Interviewer: This site on the UPF0235 protein CCALI_00788 from Chthonomonas mixes lysines and arginines with nonpolar strand residues and exposed loop backbone. How can a binder cover it while compensating the polar groups for the water they lose?

The target is: MPTGKASKGYTILKIRLTPRSDRNAIERYEEGKLYARVTASPVKGEANRALLLLLAEALEVPKSHMELIAGTTAREKVVRIEGIEAAELYEKLQRCLKSETD

The starting minibinder is: SKQLEAMFGTLGYIDYRFQKALKAGDKKALIKIDDDFDDLAKEYNEYYDSQPKPTEEMKEFEKLRDEFEKYSFDQISDLLIEHAEEKRLNKLNQ

Predicted complex (target, then binder):
Amino acid sequence: MPTGKASKGYTILKIRLTPRSDRNAIERYEEGKLYARVTASPVKGEANRALLLLLAEALEVPKSHMELIAGTTAREKVVRIEGIEAAELYEKLQRCLKSETD
Amino acid sequence: SKQLEAMFGTLGYIDYRFQKALKAGDKKALIKIDDDFDDLAKEYNEYYDSQPKPTEEMKEFEKLRDEFEKYSFDQISDLLIEHAEEKRLNKLNQ
């Protein structure tokens, strides 16, 4: 469990990223893992930057509150997000996924 | 290609080391192996961009890489998160 601060917690988000895709999108959230795709290449940090921008827009959380803490080059990634509780993160993800699915 | 063949070998050795470290409960080894895998992933991504088009051999490597990555992440993602938090806390004490 993440150890968020009482006044300003953080949440850990596990992600499977598909780079070199045809679109930037959050696809689904299953078994505690977010599946996302970006058009950017995985080299030189391009896919990571695209992922963080996608998340910031979708979750309405400043990009500066996000840190990639695992999977810098790999496709399985972990992002730490400041200033958001797990329940709030889950609600924002569900809203994003409803607008993507029809 | 000789570079791609070497990457196959590196992936095989990473997998061997991972299985051994996992059986032993060797957390430090598991973290080091994850770092080595990240280096391999970087090497392959640069190799991919250096090629005019993906080959069947490249697709085979990608399949094995993805299978190992999913398996290893499922086993040690919490350990990796814990390790990252330890590093963050150590920097705050400096």
């Amino acid at each position: 469990m993440p150890t968020g601060k009482a006044s300003k917690g953080y949440t850990i988000l596990k992600i499977r990223l598909t780079p070199r895709s045809d679109r930037n999108a959050i696809e689904r959230y299953e078994e505690g893992k977010l599946y996302a795709r970006v058009t950017a290449s995985p080299v030189k940090g391009e896919a990571n930057r695209a992922l963080l921008l996608l998340l910031a827009e979708a979750l309405e959380v400043p990009k500066s509150h996000m840190e990639l803490i695992a999977g810098t080059t790999a496709r399985e990634k972990v992002v730490r997000i400041e200033g958001i509780e797990a329940a709030e993160l889950y609600e924002k993800l569900q809203r994003c996924l409803k607008s993507e699915t029809d | 290609s000789k570079q791609l063949e070497a990457m196959f070998g590196t992936l095989g050795y990473i997998d061997y080391r991972f299985q051994k470290a996992l059986k032993a409960g060797d957390k430090k080894a598991l973290i080091k192996i994850d770092d080595d895998f990240d280096d391999l992933a970087k090497e392959y991504n640069e190799y991919y961009d250096s090629q005019p088009k993906p080959t069947e051999e490249m697709k085979e490597f990608e399949k094995l890489r993805d299978e190992f990555e999913k398996y290893s992440f499922d086993q040690i993602s919490d350990l990796l998160i814990e390790h990252a938090e330890e590093k963050r806390l150590n920097k705050l004490n400096q």

Designer: It begins with its second helix against the target's loops and its third reaching across the strands. All structures and binding outcomes here are computed rather than measured.

Interviewer: The first trial is Y48R, in the binder's second helix, where the tyrosine rests against target R20. What happens?

Designer: Predicted binding is greatly reduced, and no reliable bound arrangement emerges. Replacing an aromatic ring with a positive charge beside an arginine probably turns packing into repulsion. The starting design stays.

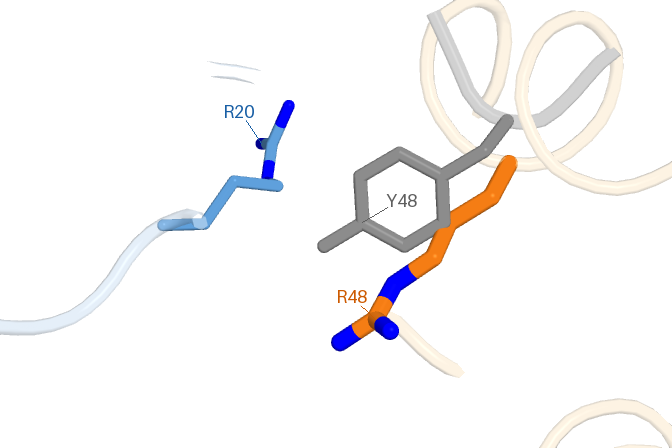
Y48R beside target R20, with the old side chain gray, the new one orange and target residues blue. Only one of the repeated predictions is pictured each time, with dashes for its possible hydrogen bonds; the text follows the consensus of the predictions, so the two can differ.

Interviewer: In the third helix, binder F73 lies on target K14, E76 and V78. What about F73N?

Designer: It is a far poorer predicted binder. Asparagine keeps only the contact with target E76, and is likely too small and polar to cover this stretch of sheet.

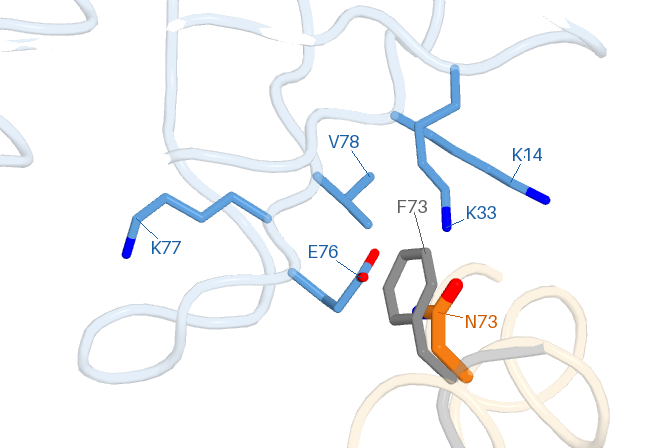
F73N with target K14, K33, E76, K77 and V78.

Interviewer: Binder S77, a turn further on, hydrogen bonds to target K14. How does S77Q fare?

Designer: It is predicted to weaken binding. Glutamine keeps the hydrogen bond and adds packing, but the lysine loses its contact with binder F73 and its salt bridge to binder D78. The longer side chain may displace it.

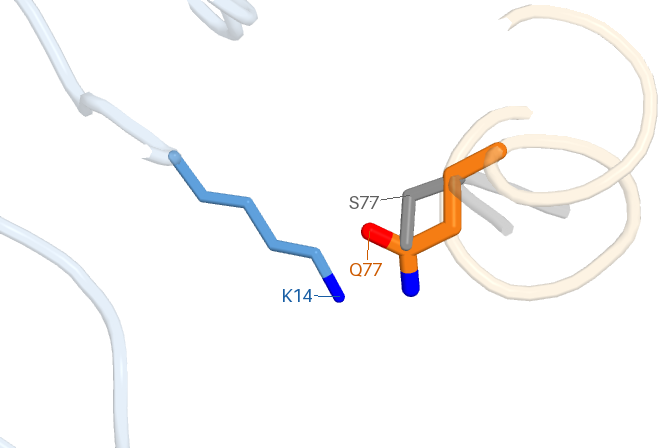
S77Q beside target K14.

Interviewer: And S77E, replacing that serine's hydrogen-bonding hydroxyl with an acid?

Designer: Predicted binding is reduced again. Glutamate packs against target K14 and forms a salt bridge, yet the lysine loses the same partners. Elsewhere, binder F73 gains target A70 and binder A41 loses target T73. Both mutations suggest that position 77 needs to stay small.

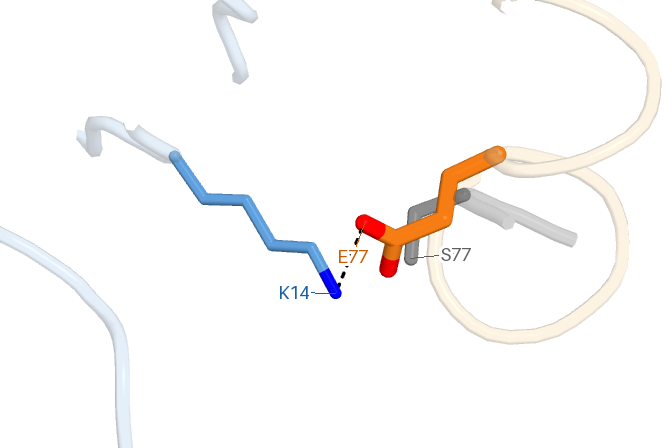
S77E beside target K14.

Interviewer: Binder N45, in the second helix, sits against target P42. What does N45M do?

Designer: It is predicted to destabilize the complex severely. Methionine only grazes target R20, P42 and V43, and binder A41 loses target T73. Perhaps the longer chain keeps the helix from seating against the loops.

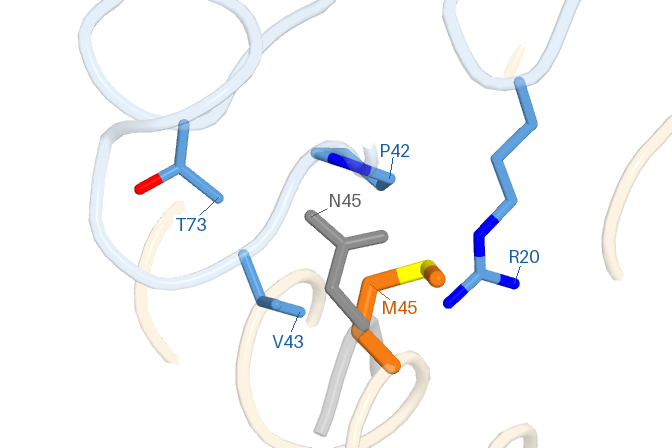
N45M with target R20, P42, V43 and T73.

Interviewer: What about L80N, where the third-helix leucine contacts target A70?

Designer: That is expected to reduce affinity. Asparagine finds no lasting partner, although binder D38 gains a hydrogen bond to target T72. The alanine's methyl group probably suits a nonpolar neighbour. The start remains the best design so far.

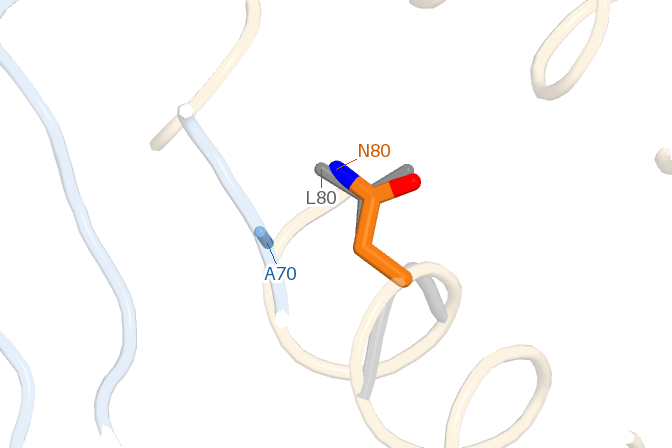
L80N beside target A70.

Interviewer: Binder D38, in the second helix, touches target T73 and hydrogen bonds to its side chain and to the backbone of T73 and A74. What follows from D38Q?

Designer: Predicted binding is improved, and this becomes the best design so far. Glutamine lies against target G71 and hydrogen bonds to the backbone of T72, T73 and A74, while binder F37 gains contact with target A74. Its longer reach and an amide that both donates and accepts hydrogen bonds plausibly match this loop better.

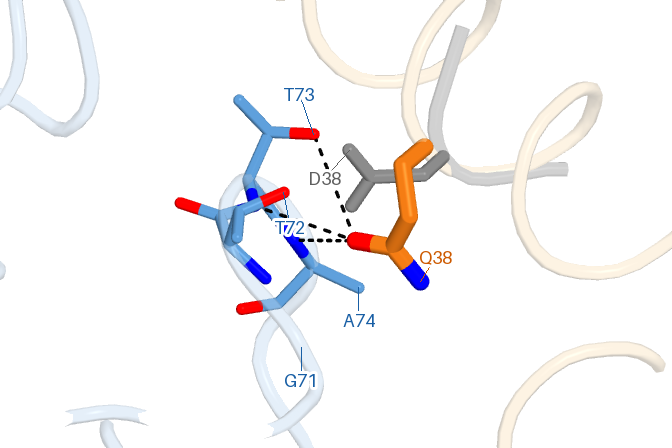
D38Q with target G71, T72, T73 and A74.

Interviewer: With D38Q carried forward, what about D74L? That third-helix aspartate only brushes target K33.

Designer: Predicted binding is essentially unchanged, so the mutation is not kept. Leucine makes no persistent contact, and there was apparently little to lose.

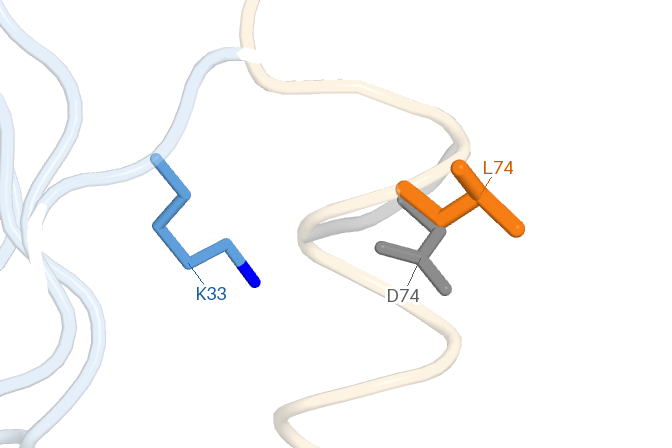
D74L near target K33.

Interviewer: Binder E46, in the second helix, hardly reaches target V43. And with E46M?

Designer: Expected affinity stays about level, and glutamate remains. Methionine also just skims the valine, probably too lightly for its nonpolar character to count.

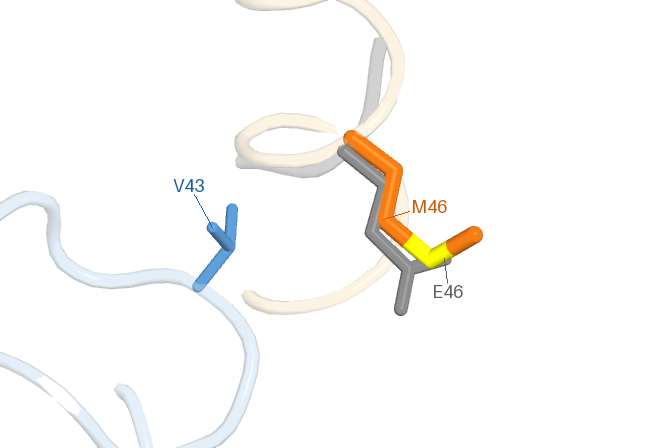
E46M near target V43.

Interviewer: Nearby, binder D49 makes a salt bridge to target R20 and a hydrogen bond to target S41. How does D49E compare?

Designer: It is a comparable predicted binder and is not adopted. Glutamate keeps the salt bridge and exchanges the hydrogen bond for packing against target V43. The charge pair seems to tolerate either length.

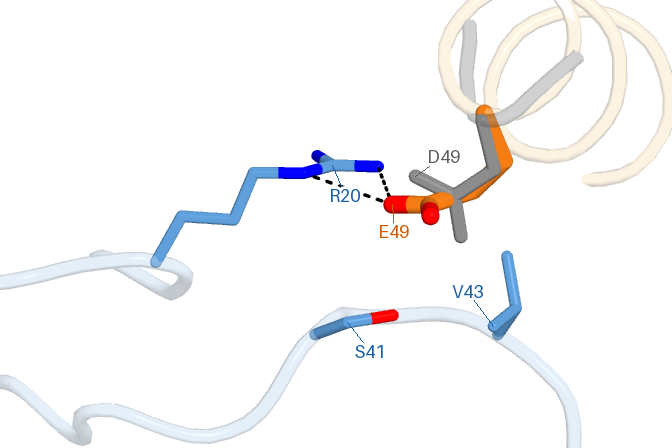
D49E with target R20, S41 and V43.

Interviewer: Binder E69, in the third helix, nestles against target A74, R75 and E76, hydrogen bonding to the backbone of the latter two. What about E69Q?

Designer: It is predicted to weaken binding sharply. Glutamine retains the backbone hydrogen bonds and loses only the packing on target R75. The missing charge is a likely cause, since a carboxylate accepts hydrogen bonds from backbone NH groups more strongly than an amide does.

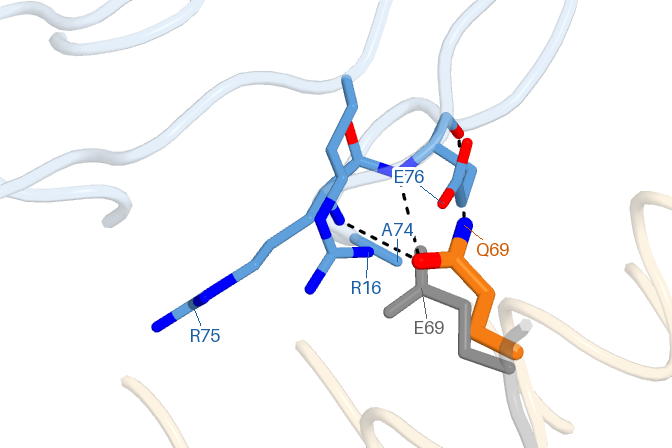
E69Q with target R16, A74, R75 and E76.

Interviewer: Binder K42 leans on target T73 from the second helix. What does K42S do?

Designer: Predicted binding hardly moves, and lysine stays. Serine still touches the threonine, suggesting that the long charged chain is dispensable.

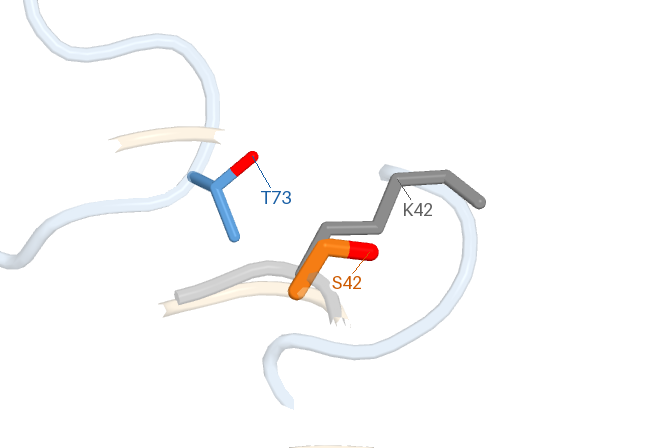
K42S beside target T73.

Interviewer: Back at binder D74, with its glancing contact to target K33, what about D74E?

Designer: Predicted binding is about unchanged, so aspartate remains. Like leucine, glutamate has no stable target contact, so the position seems to contribute little in this design.

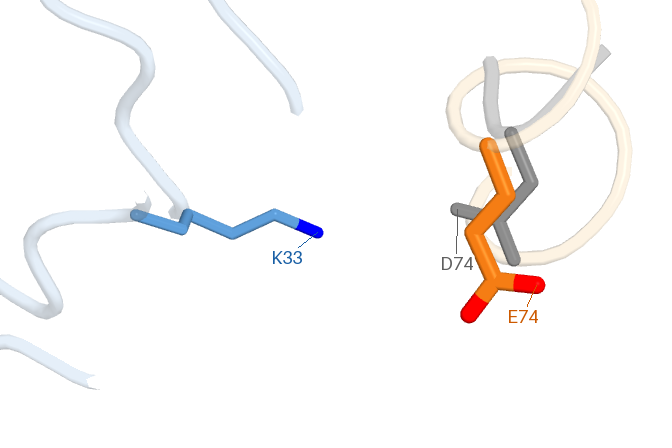
D74E near target K33.

Interviewer: And E69D, shortening the glutamate that holds the backbone of target R75 and E76?

Designer: It is expected to enhance affinity, and joins D38Q in the best design so far. Aspartate keeps those hydrogen bonds while packing only against target E76. Binder R65 no longer sits close to the like-charged target R75, though binder K42 loses target T73 and binder D49 loses target S41. Taken with E69Q, this suggests that charge matters more than broad packing here, and that the shorter acid fits better.

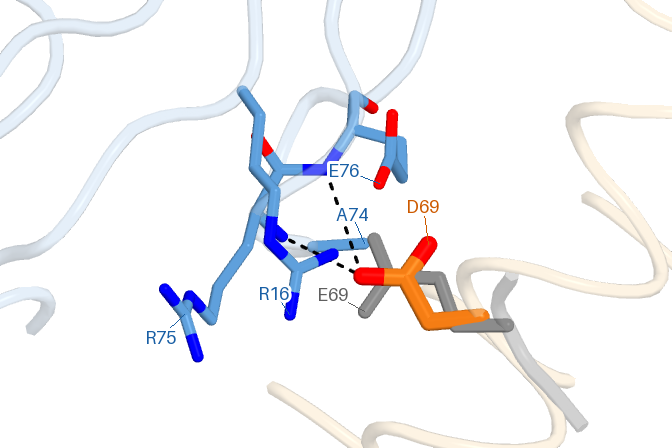
E69D with target R16, A74, R75 and E76.

Interviewer: On that double mutant, what does K53E do? This binder loop lysine has no regular target partner.

Designer: It leaves expected affinity much the same and is not kept. Glutamate finds no partner either, so the charge reversal is probably too remote to matter.

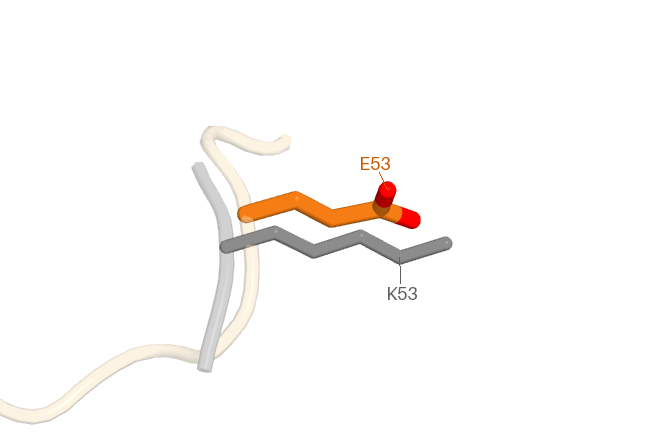
K53E, with no target residue near enough to draw.

Interviewer: What about I33V, at a second-helix position that also lacks lasting target contact?

Designer: The result is a similar predicted binder, and isoleucine stays. Valine likewise sits off the interface, where a small trim presumably has little effect.

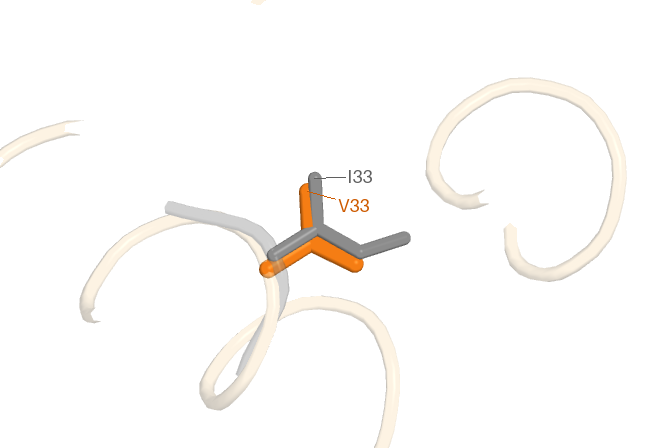
I33V, with no target residue within drawing range.

Interviewer: Binder R88, in the third helix, lies against target R80 despite their like charges. How does R88D fare?

Designer: It is predicted to destabilize the complex. Aspartate forms a salt bridge with target R80, and binder E85 gains packing and a hydrogen bond with target Y10. Those gains do not explain the result, though losing the arginine's packing may contribute.

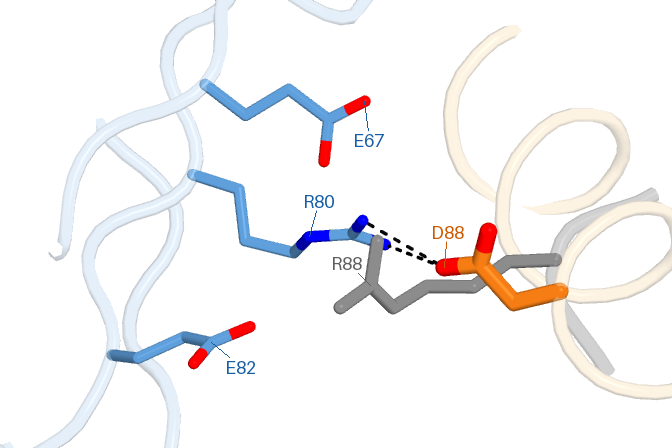
R88D with target E67, R80 and E82.

Interviewer: Which design is best overall?

Designer: The one carrying D38Q and E69D, a far better predicted binder than the start. Its sequence is: SKQLEAMFGTLGYIDYRFQKALKAGDKKALIKIDDDFQDLAKEYNEYYDSQPKPTEEMKEFEKLRDEFDKYSFDQISDLLIEHAEEKRLNKLNQ

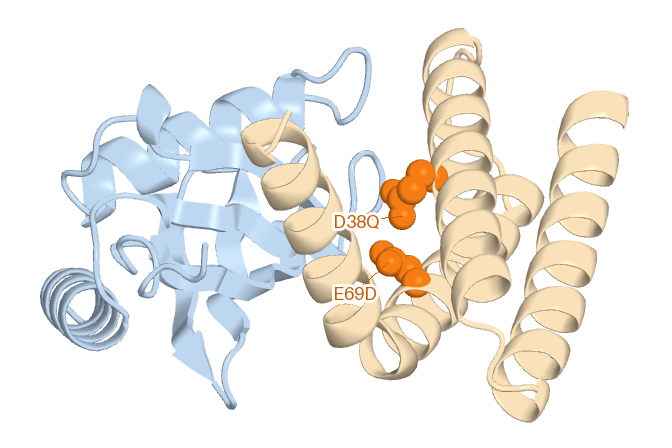
The final complex, with the target pale blue, the binder pale orange and the D38Q and E69D side chains as orange spheres.

Interviewer: So what does this target want from a binder?

Designer: The predictions favor polar groups fitted to the target's backbone from T72 to E76: glutamine at binder position 38 and an acid, preferably aspartate, at 69. Across the strands, they favor nonpolar cover from binder F73 and L80, with I81 and A84 packing alongside, untested. Against the other loops, they favor binder N45 on target P42 and the aromatic binder Y48 on target R20.

Binder acids at 49, 66 and 78 pair with target R20, R75 and K14, respectively, but a new salt bridge does not guarantee better predicted binding, as S77E and R88D show. The predictions argue against a positive charge at binder position 48, longer side chains at 45 or 77, small polar replacements at 73 or 80, and neutralizing the acid at 69.